# Substitutions in a nanobody against aerolysin-family protein aegerolysin

The target is aegerolysin from Enhydrobacter aerosaccus.

Target sequence: MTAPVAFADDWADFELHNGSNFTIVSFTTNEGDGWSSNWLGRDRLEPGAAIEMRFSDRKGPCDVQFRVTASDGYKYEYTGNFCRIQNLYVYDKSIKWD

Starting nanobody, numbered sequentially along its chain: QVQLVESGGGLVQPGGSLRLSCAASGIILSIYTAGWYRQAPGKQRELVARSPNEYISLYADSVKGRFTISRDNDKSTVYLQMNSLKPEDTAVYYCNIVKTDSNYNIIEESWGQGTQVTVSS

Folding the sequences together gives this model.
């Protein structure tokens, strides 16, 4: 059985999971023109919580820098494939995705 | 001056659907971030859905796949389509809009008065 795959230009919907012991306070991206505003705004993602992210008519580069900031000031900075990500898991001092 | 008026709440059976509307008079909605929040008795107000811009929407895990935020900029109205409603969705639902400057600082924020949604068990 084959799982669906995201095409290169369309960003996939995904879920952000906070598997860390800290509150997530920001999620931002950089597509080459600087860091975005905080997608969470003033909202916070508490330990153990998750948030679904959906995109409408969003095409762009698939490999995108992203930054997650935790309540203790720690910053996770990675490049991910936003055309294929289904889940993004934040742990203490690491991020994994599938 | 921005005024937000929610409507569309009511009493519905589990599995039912409701569509909430938030009329945002006096603004050009396309330059605002919109959101829906809810507060159940004895609980803190929580995020339900947020539309930071016209391309992205975010949803609390508890409403994943069931709720959709949308907007009609010509009518300055924000919507929340709620499907597959559960008793746990019972709350007062509040519309929120935010305007930011070019550096993304919040310069204006408004809340509606709320609309009651009750899902009978």

Nothing here is measured in a laboratory: every structure and every outcome is a computed prediction.

1. What does R50→K, in the binder's CDR2, do to the starting design? Predicted binding is greatly reduced. R50 forms a salt bridge with target D43, hydrogen-bonds to the backbone of W39 and rests against L40, whereas the variant has no reliable pose. Lysine keeps the charge, so arginine's reach and broad hydrogen-bonding head probably matter too.

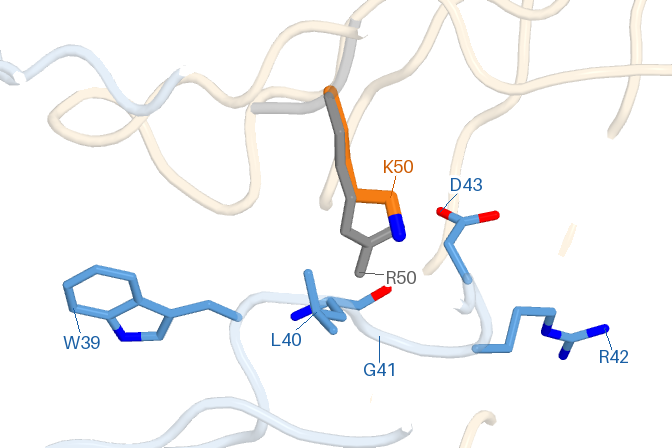
R50→K on the parent's pose near target W39, L40 and D43, with the old side chain gray, the new one orange and target residues blue. Only one of the repeated predictions is pictured each time, with dashes for its possible hydrogen bonds; a bond that most other predictions lack is treated as absent in the text.

2. How does Y59→I fare, further along CDR2? Predicted binding is essentially unchanged. Y59 makes a backbone-to-backbone hydrogen bond with target E52 and lies against E52 and R54. Isoleucine keeps the bond and the R54 contact, suggesting that a ring is optional. Binder L58 also reaches target L40, while R50 loses its bond to W39.

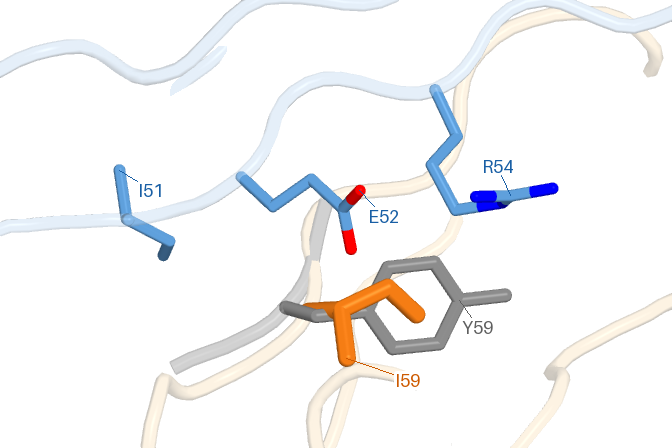
Y59→I beside target E52 and R54.

3. What follows from I56→E in CDR2? The variant is far inferior by the score. I56 nestles against target W39 and F55, and with glutamate the complex cannot be placed with confidence. A charged group is probably costly against these aromatic side chains, where it would have to shed water.

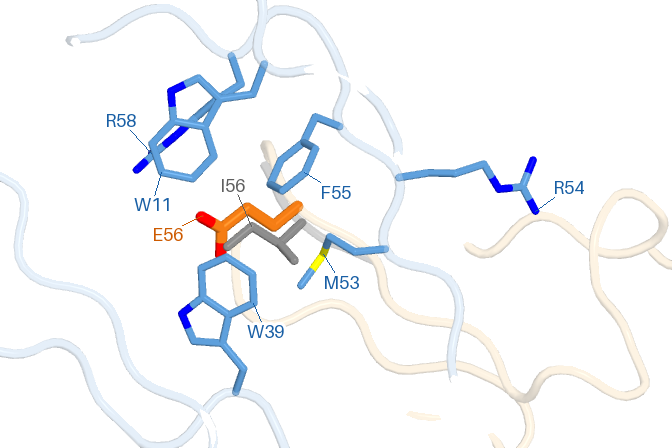
I56→E near target W39 and F55.

4. What happens with Y59→K? Predicted binding falls sharply, and no dependable pose emerges. Tyrosine lies against target E52 and R54. Lysine might pair with the glutamate, but it would also put a positive charge beside the arginine, a plausible reason for the loss.

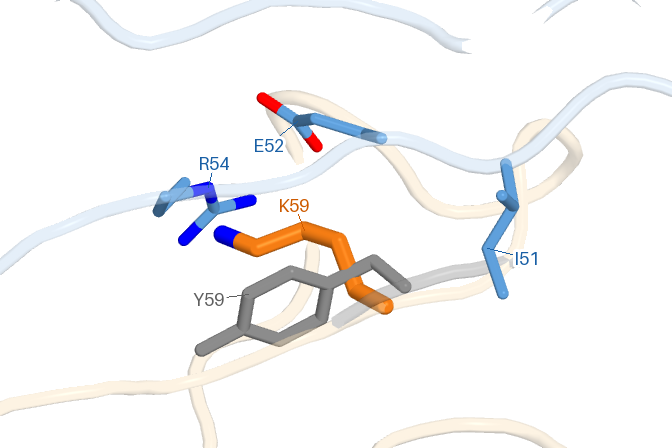
Y59→K on the parent's pose, beside target E52 and R54.

5. In CDR3, what is the effect of Y104→V? The score is about level with that of the parent sequence. Tyrosine rests on target S37, while valine only grazes N38, and binder R50 and L58 lose contacts with target W39. The tyrosine ring appears to contribute little at this loop.

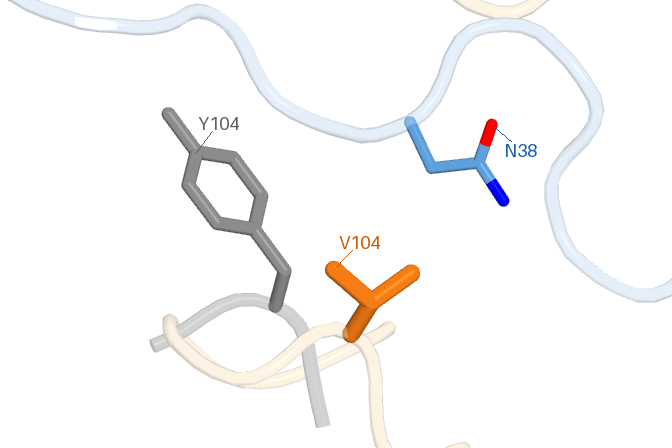
Y104→V near target N38, with the parent laid onto the variant's pose.

6. How does L58→T in CDR2 compare? Predicted binding is reduced. Leucine fits against target W39, I51 and M53, and the threonine variant yields no trustworthy pose. Being shorter and partly polar, threonine probably covers this hydrophobic patch poorly.

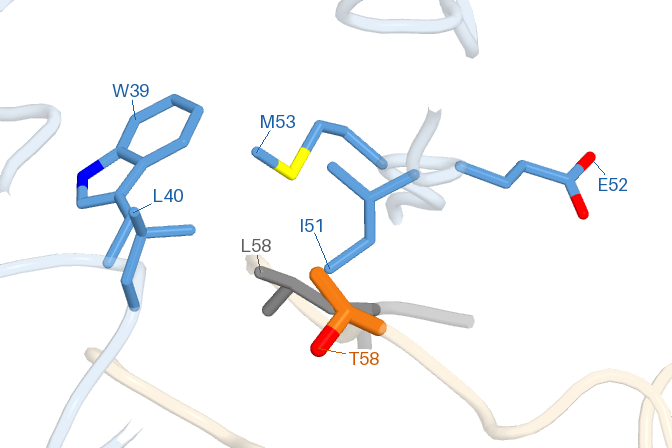
L58→T near target W39, I51 and M53.

7. What does Y104→D do? Predicted binding is improved, and this variant becomes the parent sequence. Aspartate keeps tyrosine's contact with target S37 and adds a hydrogen bond to the backbone of N38. Since valine brings no gain, the benefit likely comes from the polar group rather than from smaller size.

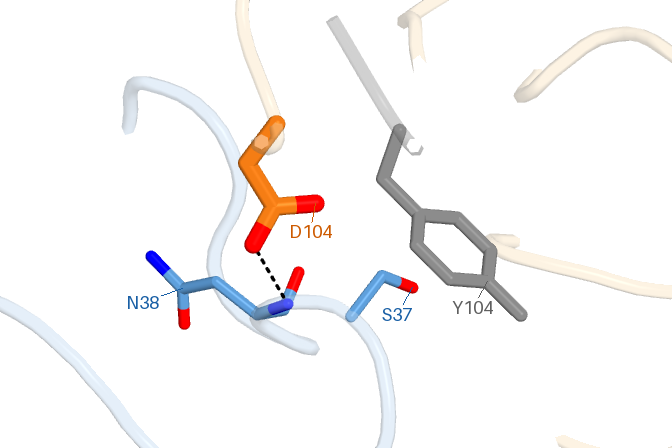
Y104→D beside target S37 and N38.

8. With D104 in place, what comes of Y55→G in CDR2? The variant is much inferior by the score, with no settled pose. Y55 bonds backbone to backbone with target S56 and leans on R58. Glycine could still make that bond, but it has no side chain to offer R58, and its flexibility may loosen the segment.

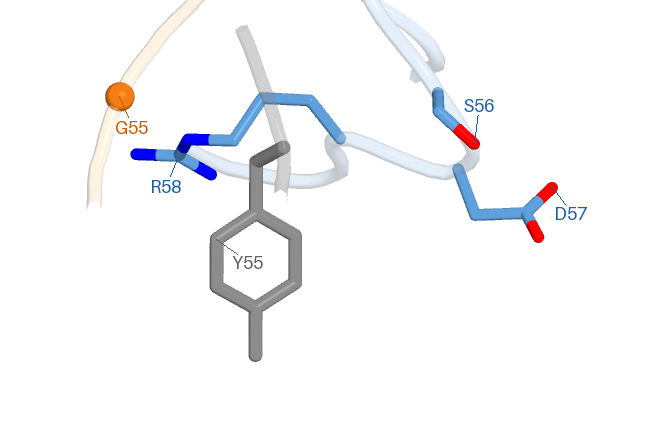
Y55→G on the parent's pose, near target S56, D57 and R58.

9. Next, how does Y59→N perform? Predicted binding drops steeply. Asparagine keeps the backbone bond to target E52 and adds another hydrogen bond to that residue, but it leaves R54, and binder L58 loses touch with target W39. The extra bond apparently cannot replace the nonpolar contact that tyrosine and isoleucine both make with R54.

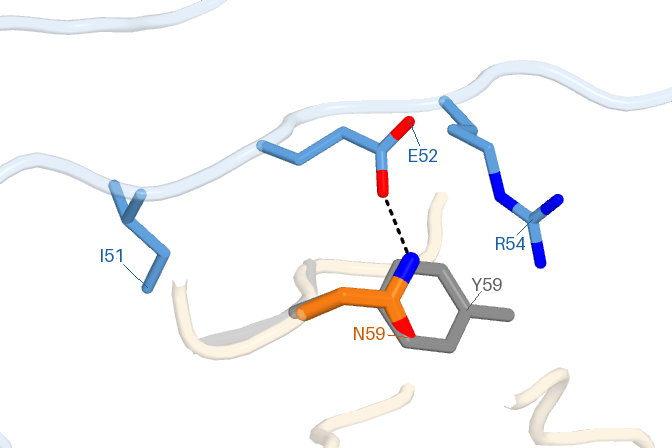
Y59→N beside target E52 and R54.

10. What is the result of S57→R in CDR2? Predicted binding is heavily reduced, and the pose becomes uncertain. S57 pairs its backbone with that of target R54. A long, positive side chain may crowd this close approach or be repelled by the target's arginine.

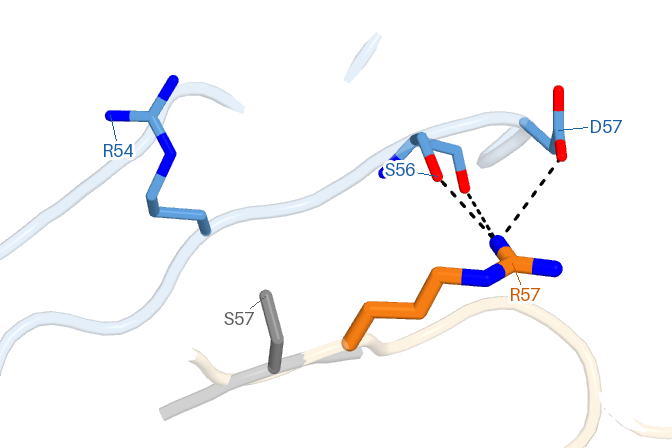
S57→R near target R54, S56 and D57.

11. What does E109→Y in CDR3 bring? By the score, it is far inferior to the parent sequence. E109 forms a salt bridge with target R42, which tyrosine cannot do, and the variant has no convincing pose. The lost charge, the added bulk or both could be responsible; this variant cannot separate them.

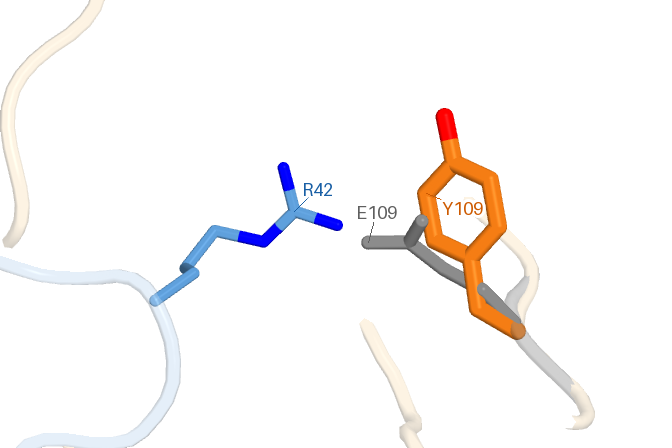
E109→Y on the parent's pose, near target R42.

12. How does Y55→K turn out? It is superior by the score, so K55 joins D104 in the parent sequence. The backbone bond to target S56 remains, and tyrosine's contact with R58 gives way to a hydrogen bond with the backbone of D57. Lysine's long, flexible side chain may suit this polar loop, though the new bond is only a possible cause.

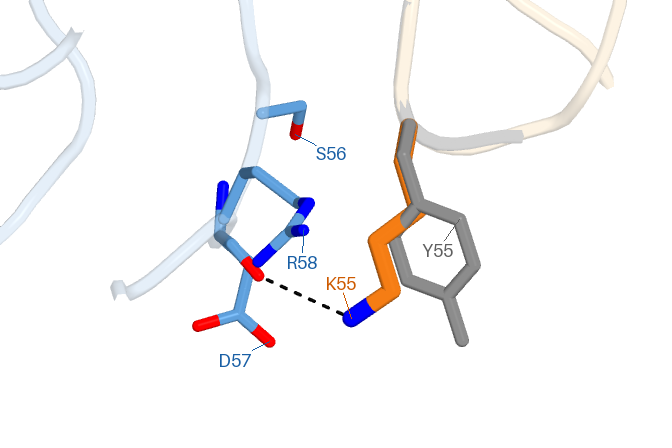
Y55→K beside target S56, D57 and R58.

13. What about P52→L in CDR2? Predicted binding is improved, and L52 is carried forward with K55 and D104. Both proline and leucine touch target W39. Binder S57 gains another hydrogen bond to the backbone of target R54, while R50 comes away from L40. Leucine may cover the tryptophan better, or removing proline may let CDR2 settle closer.

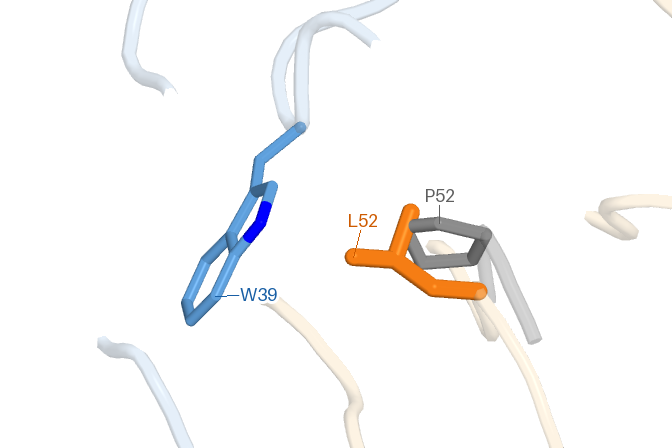
P52→L beside target W39.

14. What is the effect of K55→V? Predicted binding stays about the same, and lysine is retained. In this parent, K55 bonds with the backbone of target S56 and lies against R58, with its D57 bond no longer seen. Valine does likewise, although binder S57 loses its extra bond. Set beside glycine, this suggests that the position needs a side chain but not a charge; the contacts do not explain lysine's advantage over tyrosine.

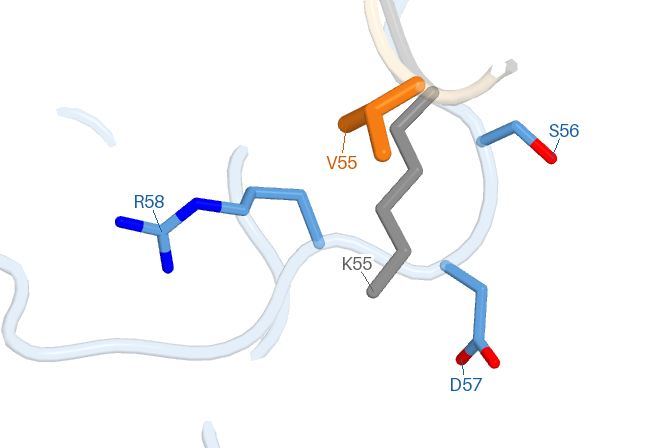
K55→V beside target S56, D57 and R58.

15. How does Y59→V fare? Predicted binding is practically unchanged. Like tyrosine, valine bonds to the backbone of target E52 and touches R54. Binder L58 gains contact with target L40, while S57 and framework F67 each lose a hydrogen bond to R54. Even a small nonpolar side chain seems sufficient here.

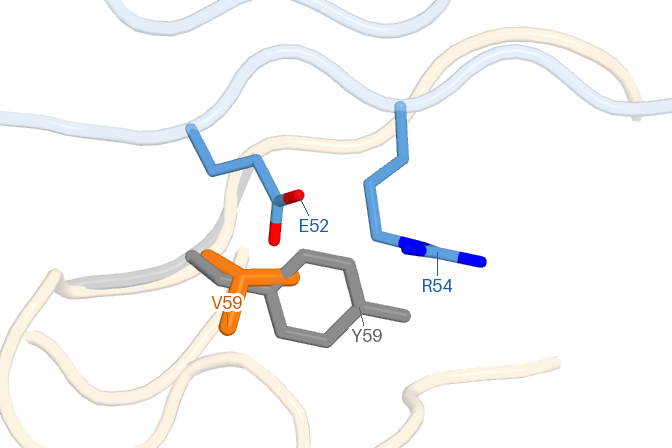
Y59→V beside target E52 and R54.

16. What happens with E109→Q? The variant scores on a par with the parent sequence, which keeps E109. Glutamine gives up the salt bridge to target R42 and makes no lasting contact, but binder D104 picks up both a salt bridge and a hydrogen bond with R42. That appears to compensate. D104 is also present in the E109→Y variant, so lost charge alone is unlikely to explain that result, and tyrosine's bulk is a likelier cause.

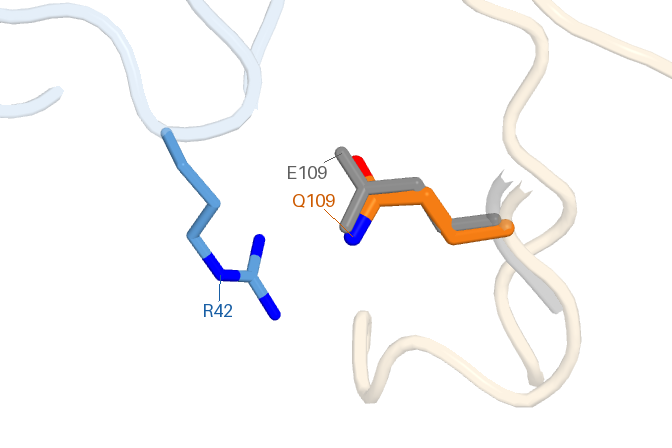
E109→Q near target R42.

17. What does Y59→F do? It leaves predicted binding much as it is. Phenylalanine reproduces tyrosine's backbone bond to target E52 and its contact with R54. The two differ only by a hydroxyl, which therefore seems dispensable.

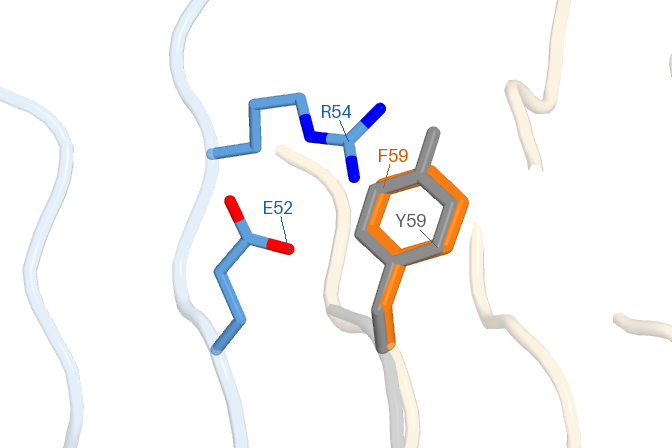
Y59→F beside target E52 and R54.

18. And how does Y59→W compare? Predicted binding is greatly reduced. Tryptophan keeps the backbone bond and touches both target E52 and R54, but other contacts give way: binder K55 leaves target R58, and S57 and F67 each lose a hydrogen bond to R54. Valine loses those two bonds without penalty, so they are not a full explanation. The double ring may simply be too large for the two chains to sit well together.

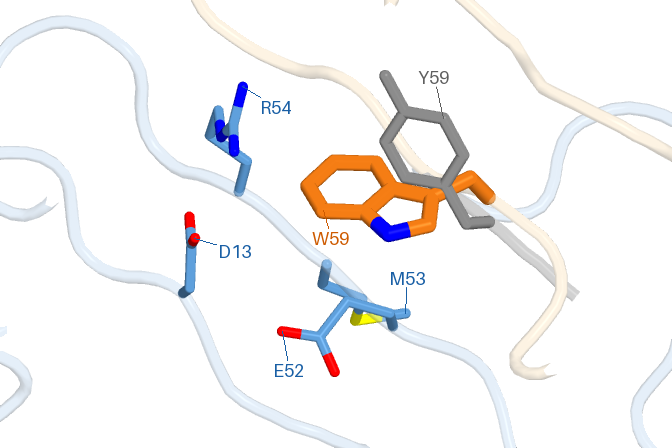
Y59→W near target E52, M53 and R54.

19. What does S57→R do now that the parent sequence carries L52 and K55? It is inferior by the score, though by less than before. Arginine keeps the backbone pairing with target R54 and bonds to S56, but serine's additional bond to R54 is gone, as is the one from binder F67. Both backgrounds suggest that a small residue suits this spot better than a large, positive one.

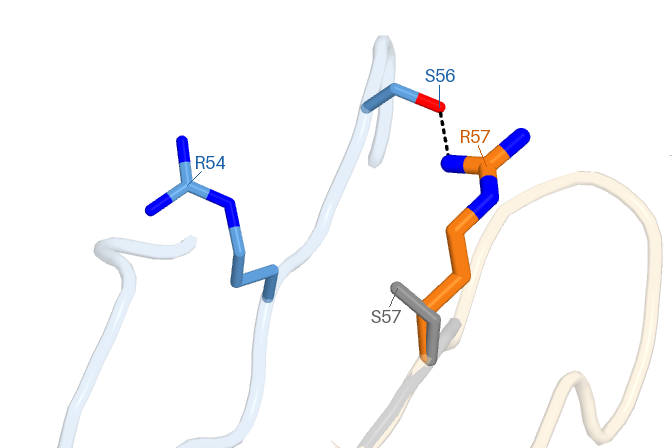
S57→R beside target R54 and S56.

The best design overall carries P52→L + Y55→K + Y104→D. It is far superior to the starting design by the score, and its interface is predicted with confidence.

Final sequence: QVQLVESGGGLVQPGGSLRLSCAASGIILSIYTAGWYRQAPGKQRELVARSLNEKISLYADSVKGRFTISRDNDKSTVYLQMNSLKPEDTAVYYCNIVKTDSNDNIIEESWGQGTQVTVSS

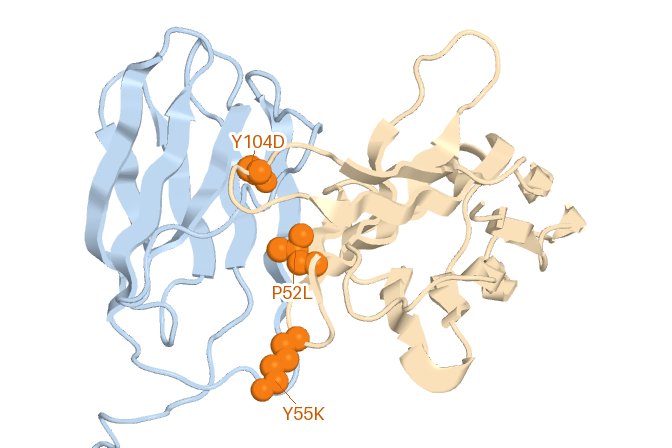
The final complex, with the target pale blue, the binder pale orange and the side chains that differ from the start as orange spheres.

The predictions favor a binder whose CDR2 runs alongside the target, with positions 55, 57 and 59 bonding backbone to backbone with target S56, R54 and E52. Between them, hydrophobic I56 and L58 cover target W39, F55, I51 and M53, and leucine is preferred to proline at binder position 52, also against W39. Position 55 does best with lysine or valine, 57 with the small serine, and 59 with a mostly nonpolar side chain of moderate size: tyrosine, phenylalanine, isoleucine or valine.

Around this core, the predictions favor arginine at binder position 50 to meet target D43, aspartate at 104 to bond with the backbone of N38, and an acidic partner for R42, supplied by E109 or, in its absence, D104. Framework contacts, including Y37 and L47 with target D43 and K64 with target E15, are present at start and finish but untested. The substitutions to avoid, by these predictions, are lysine at 50, glycine at 55, glutamate at 56, arginine at 57, threonine at 58, lysine, asparagine or tryptophan at 59, and tyrosine at 109.